# Mutating a nanobody against a PepSY domain-containing protein

The target was a PepSY domain-containing protein from Bacillaceae.

Target sequence: MSKKEEDKIVQRSTQLAKAYFKEKLGYEIIVNKHEFTSRTNGTEIFIYGYEKGDKENKVSATIDYSGDEYKVQMVGIDKKVK

Starting nanobody (numbered sequentially, like the target): QVQLQESGGGLVQAGGSLRLSCAASGSSLSFFYVGWYRQAPGKQRELVAHSILGRSPYYADSVKGRFTISRDNAKNTVYLQMNSLKPEDTAVYYCNALVFRRSFVLSDYWGQGTQVTVSS

All structures and changes in binding here were predicted by computation, not measured.

## Step 1: F32M/F104Q/L106I

The F32M/F104Q/L106I variant was predicted to bind far less strongly than the parent, here the starting design. In CDR1, M32 kept the phenylalanine's contacts with target L25 and V81. In CDR3, Q104 and I106 preserved the backbone hydrogen bonds to target I77 and V75. Q104 lost touch with target K79 and K80 but hydrogen-bonded to the D78 backbone, while I106 also reached I77. These modest shifts didn't explain so large a drop, and the parent stayed.

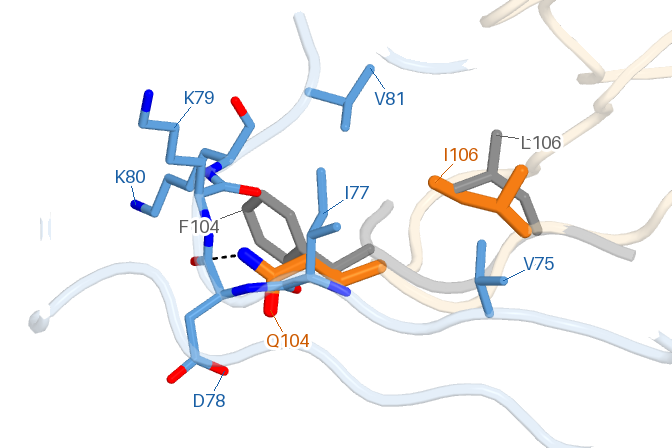
F104Q and L106I beside target V75 and I77–V81, with old side chains gray, new ones orange and target residues blue. Only one of the repeated predictions is pictured each time, with dashes for its possible hydrogen bonds; the discussion ignores those that don't recur across predictions.

## Step 2: N96R/L98Y/F104M

For N96R/L98Y/F104M, we'd expect much weaker binding than the parent's. The variant could not be placed reliably on the target and was dropped. In the parent's CDR3, N96 hydrogen-bonded to target K24, and L98 rested against Y20 and L25 of the same helix. Arginine may have repelled the lysine, and tyrosine may have been too bulky, but neither effect could be separated from F104M.

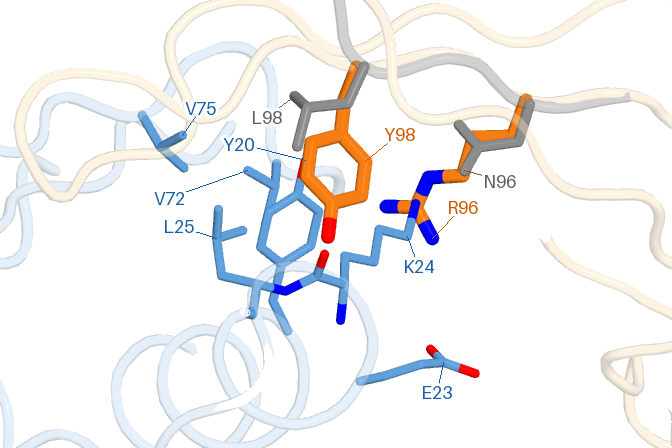
L98Y and N96R overlaid on the parent's pose, near target Y20, K24 and L25.

## Step 3: I52R

I52R was predicted to destabilize the complex severely. Binder I52, in CDR2, only grazed target E23 and K24, yet arginine there left no dependable binding mode. A long, positive side chain might have paired with E23, but perhaps crowded the helix or repelled K24 instead. Isoleucine stayed.

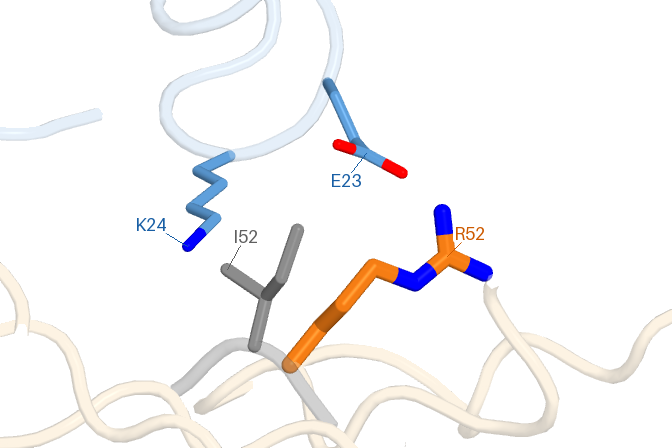
I52R superimposed on the parent's pose beside target E23 and K24.

## Step 4: N96S/F104L/L106G

Carrying N96S/F104L/L106G, the binder was expected to attach far less firmly. The shorter S96 lost the hydrogen bond to target K24. L104 and G106 kept their backbone bonds but gave up the packing around them. Elsewhere, binder L98 shifted from target Y20 to V75, and binder D108 lost its backbone bond to Q73. New contacts from binder I52 and F100 apparently didn't compensate, and the set was discarded.

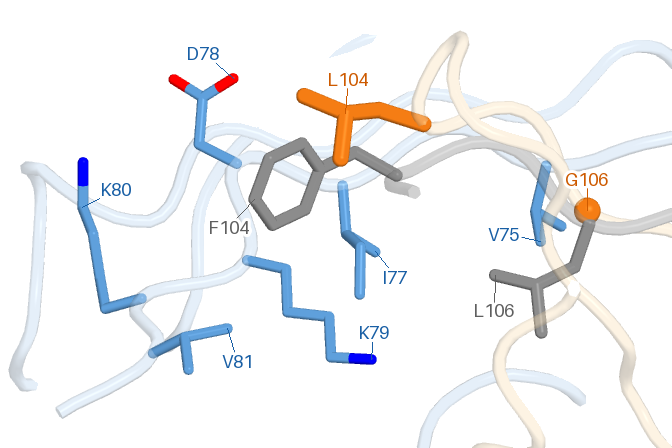
F104L and L106G alongside target V75 and I77–V81.

## Step 5: V105F

The V105F variant was predicted to bind less strongly. Valine in this CDR3 position lay against M74 on the target's strand, whereas phenylalanine lay over G76. Binder L98 also lost contact with target L25. Valine is compact and well suited to strands, so it may have fitted this pairing better than a large ring. It was retained.

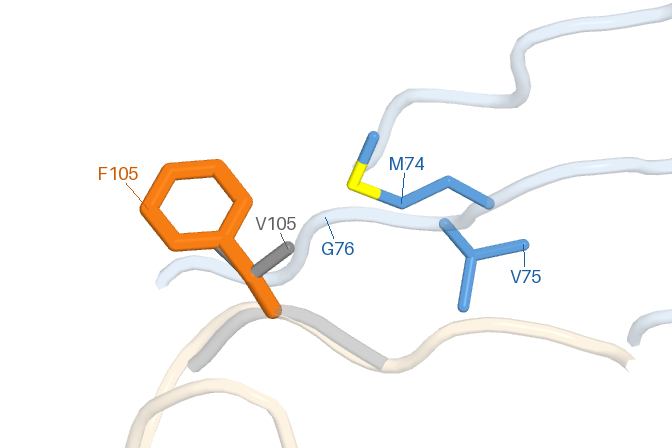
V105F next to target M74, V75 and G76.

## Step 6: L98F

With L98F, we'd expect binding to fall well below the parent's. Leucine had nestled against target Y20 and L25, and phenylalanine gave no trustworthy complex. Both are hydrophobic, so shape was the likelier problem: a rigid ring may not have fitted, which would also agree with the tyrosine in step 2. L98 stayed.

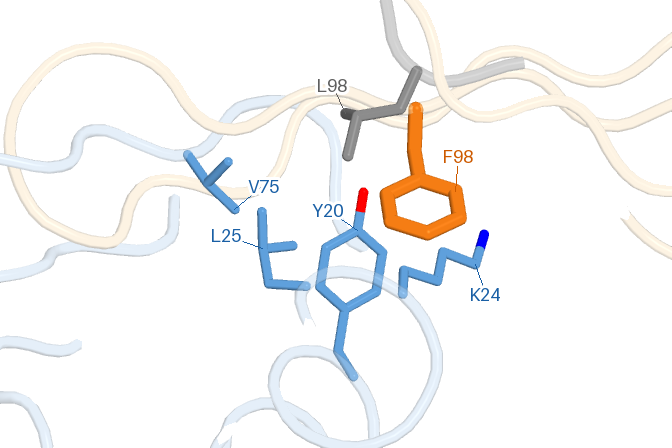
L98F laid onto the parent's pose among target Y20, K24, L25 and V75.

## Step 7: Y33H/I52V/F100L

Y33H/I52V/F100L destabilized the modelled complex greatly, leaving its arrangement uncertain. In the parent, CDR1's Y33 leaned on target K24, I52 brushed E23 and K24, and CDR3's F100 covered V81. Every replacement was smaller, so lost packing was a plausible cause, though no single mutation could be blamed. None was kept.

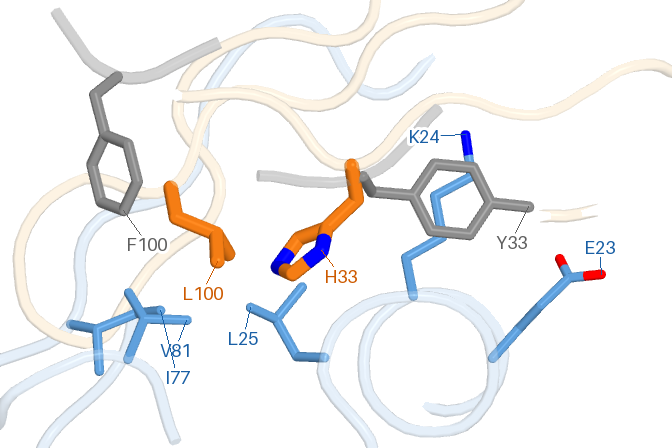
F100L and Y33H overlaid on the parent's pose, with target E23–L25, I77 and V81.

## Step 8: Y33F/F104Y/L106V

With Y33F/F104Y/L106V, the predicted attachment was much looser. These looked conservative: a hydroxyl removed near target K24, another added near I77–K80, and a shorter side chain against V75. Even so, no convincing complex emerged. The parent's contacts didn't reveal which mutation mattered, and all were dropped.

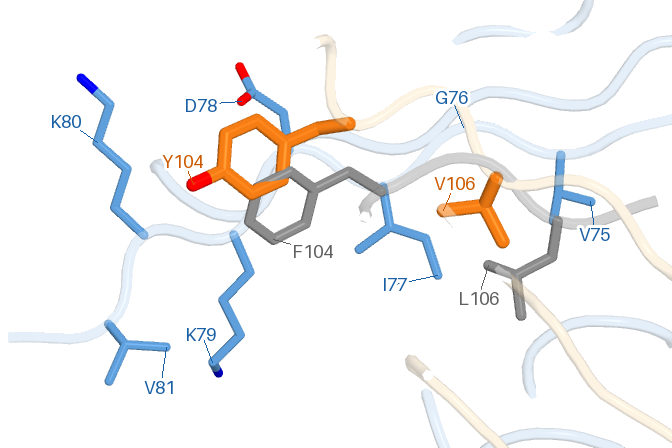
F104Y and L106V beside the target stretch from V75 to V81.

## Step 9: F32Y

The F32Y variant was predicted to bind about as strongly as the parent. Tyrosine preserved the packing against target L25 and V81 and added a hydrogen bond to the L25 backbone. Binder I52 and R55 also picked up contacts with target K24 and G26, respectively. The new bonding may only have repaid the cost of taking polar groups out of water. With no clear gain, F32 remained.

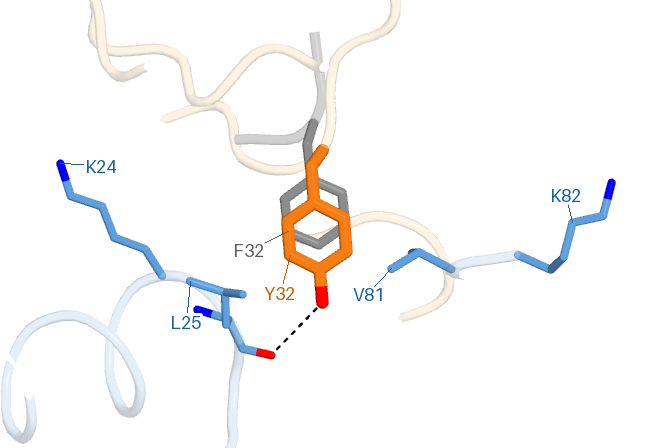
F32Y near target K24, L25, V81 and K82.

## Step 10: D108Y

For D108Y, we'd expect far weaker binding than the parent's. Binder D108, in CDR3, tied the target's helix and strand together: it touched and hydrogen-bonded to Y20, formed a salt bridge with K24, and paired backbone to backbone with Q73. Tyrosine replaced the small carboxylate with a bulky neutral ring, and no reliable placement was found. The aspartate stayed.

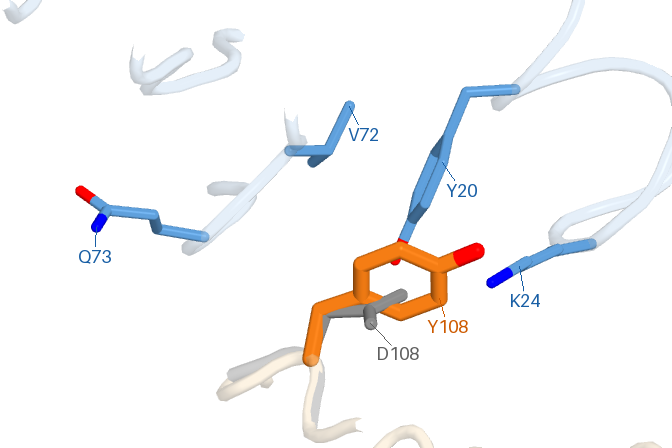
D108Y superimposed on the parent's pose near target Y20, K24, V72 and Q73.

## Step 11: D108A

D108A was also predicted to destabilize the complex badly, with no well-defined binding mode, and was rejected. Alanine is small and could in principle still make the backbone bond to target Q73. Bulk alone therefore seemed an unlikely explanation at this position, which pointed to the carboxylate's interactions with target Y20 and K24.

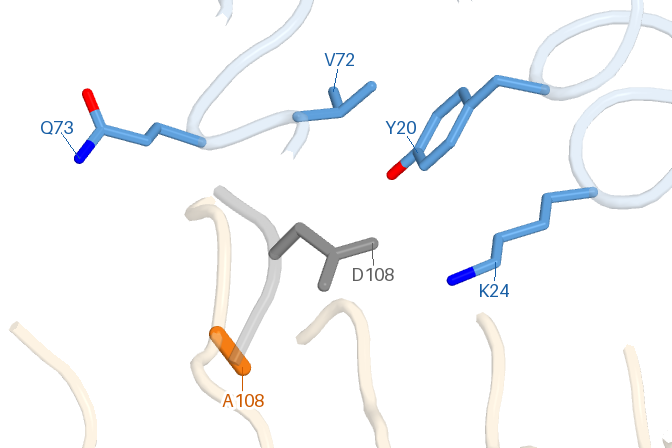
D108A laid onto the parent's pose, with target Y20, K24, V72 and Q73.

## Step 12: Y33D

Carrying Y33D, the binder was expected to hold the target far less firmly, and its position became uncertain. An acid near target K24 might sound attractive, but Y33's contribution had been packing. A ring can lie along a lysine's hydrocarbon stem, which a short, charged aspartate probably couldn't replace. Y33 was kept.

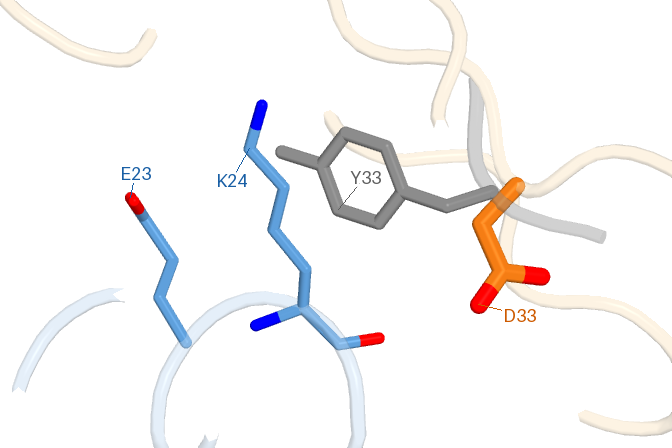
Y33D overlaid on the parent's pose beside target E23 and K24.

## Step 13: R55Q/L106D/D108N

The R55Q/L106D/D108N variant was predicted to bind much less strongly, and yielded no credible complex. R55Q shortened the CDR2 side chain that had hydrogen-bonded to the target's K82 backbone. L106D put a charge against hydrophobic target V75, and D108N removed the charge facing K24. Any of these could have hurt, and the parent stood.

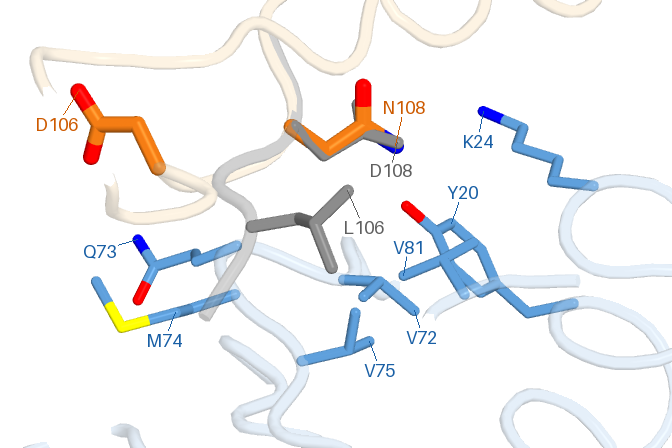
D108N and L106D superimposed on the parent's pose, near target Y20, K24 and V72–V75.

## Step 14: L106P

For L106P, we'd expect a large loss of binding. Binder L106 had both touched target V75 and hydrogen-bonded to it through the backbone. Proline has no backbone NH and fits poorly in paired strands, so it likely broke this pairing. The variant had no dependable pose and was dropped.

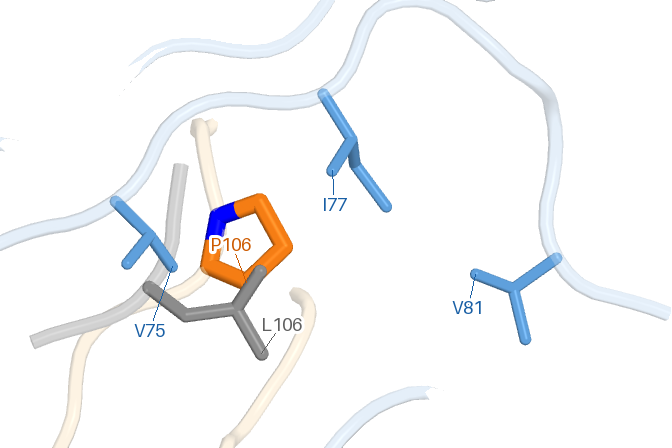
L106P with target V75, I77 and V81.

## Step 15: F104G

F104G was predicted to stabilize the complex. Glycine gave up the ring's packing against target I77, D78, K79 and K80, keeping only the backbone hydrogen bond to I77. Lost contacts couldn't explain a gain. Perhaps glycine's flexibility let CDR3 settle against the strand, or the ring had been awkward beside that charged stretch. This variant became the parent.

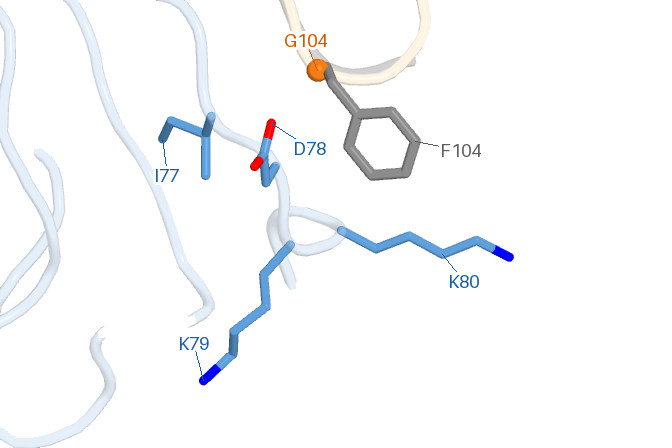
F104G beside target I77, D78, K79 and K80.

## Step 16: F32L/R55G/L106Y

Carrying F32L/R55G/L106Y, the binder was expected to attach more firmly than the F104G parent. L32 still met target L25 and V81. Y106 kept the backbone bond to V75 and the packing against V75 and I77. G55 made no lasting contact, where arginine had touched target G26.

Elsewhere, the binder's framework Y37 gained packing against target E23 and a hydrogen bond to K24, and binder I52 reached L25, while F100 left V81. A closer fit against the helix may have been responsible, but no mutation could be credited alone. All three were carried into the new parent.

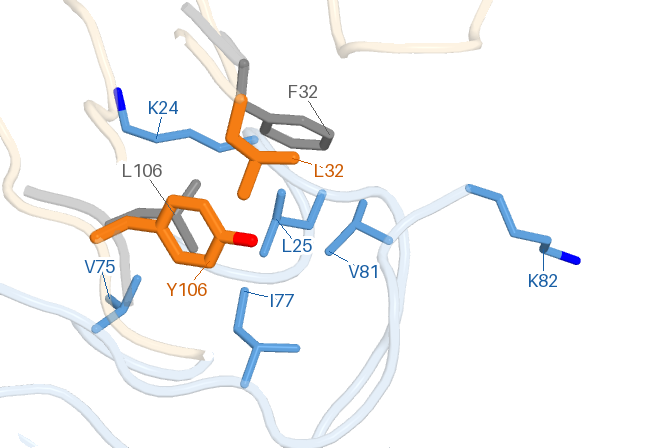
L106Y and F32L among target K24, L25, V75, I77, V81 and K82.

## Step 17: D108Y

On this parent, the D108Y variant was predicted to bind far less strongly, again without a reliable placement. By now binder D108 showed no salt bridge to target K24, but it still touched and hydrogen-bonded to Y20 and paired with the Q73 backbone. That suggested its value went beyond the charge pair, and it stayed.

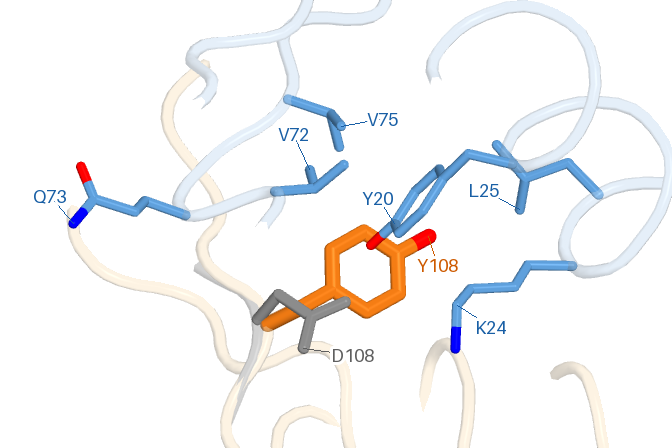
D108Y laid onto the updated parent's pose near target Y20, K24, V72 and Q73.

## Step 18: Y33W

For Y33W, we'd expect binding to be much weaker than the parent's. Tryptophan offered a larger aromatic face for target K24, yet no convincing complex formed in the model. Together with Y33D, this suggested that the site needed tyrosine's particular size and shape, possibly its hydroxyl too. Y33 remained.

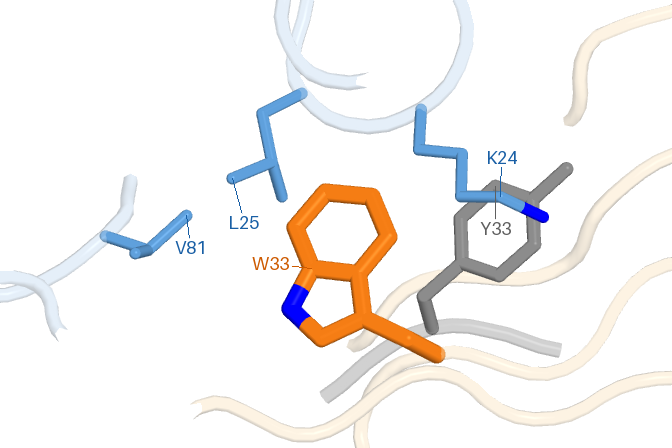
Y33W overlaid on the parent's pose, with target K24, L25 and V81.

## Step 19: G104F/S107L/D108T

G104F/S107L/D108T was predicted to destabilize the complex sharply. The restored F104 touched target I77 and D78, and L107 settled against M74, which serine had only skimmed. T108 hydrogen-bonded to the target's V72 backbone but lost the interactions with Y20 and Q73. Binder L47 and Y106 also lost their packing against target E23 and V75, respectively. Undoing F104G and removing D108 were both plausible causes, so S107L couldn't be judged alone. The parent was kept.

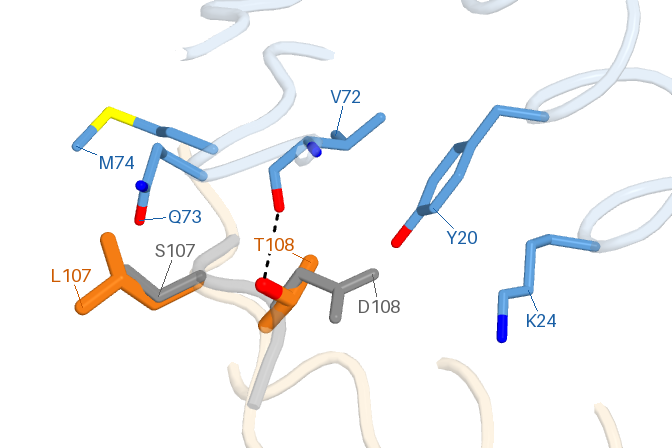
D108T and S107L near target Y20, K24 and V72–M74.

## The resulting design

The best design came from step 16 and carried F32L/R55G/F104G/L106Y. It was predicted to bind far more strongly than the starting nanobody, with a confidently modelled interface.

Final sequence: QVQLQESGGGLVQAGGSLRLSCAASGSSLSFLYVGWYRQAPGKQRELVAHSILGGSPYYADSVKGRFTISRDNAKNTVYLQMNSLKPEDTAVYYCNALVFRRSGVYSDYWGQGTQVTVSS

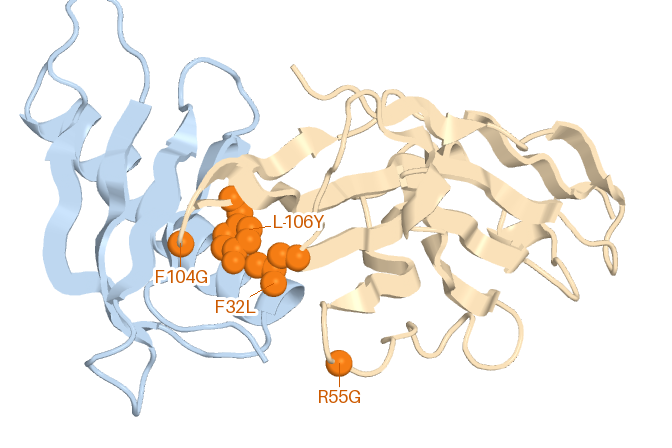
The whole final complex, with the target pale blue, the binder pale orange and side chains that differ from the start as orange spheres.

## What this target wants from a binder

The predictions favored a CDR3 running along the target's strand, with backbone hydrogen bonds from binder 104, 106 and 108 to target I77, V75 and Q73. Glycine beat phenylalanine at 104, and valine beat it at 105, against target M74. At 106, leucine or tyrosine supplied a hydrophobic surface for target V75 and I77. Position 108 called for aspartate, hydrogen-bonded to target Y20, and every variant that replaced it fared far worse.

Against the target's helix, the favored binder had Y33 lying along K24, N96 hydrogen-bonding to that lysine, L98 against Y20 and I52 against K24 and L25. Framework Y37 and L47 met target E23, though neither was mutated. Position 32 was more forgiving, with phenylalanine, tyrosine or leucine covering target L25 and V81, and the best design did without arginine at 55.

The predictions argued against proline at binder 106, phenylalanine at 98 or 105, arginine at 52, and aspartate or tryptophan at 33. They favored preserving the strand pairing and the close fit around target Y20 and K24 over simply adding larger side chains.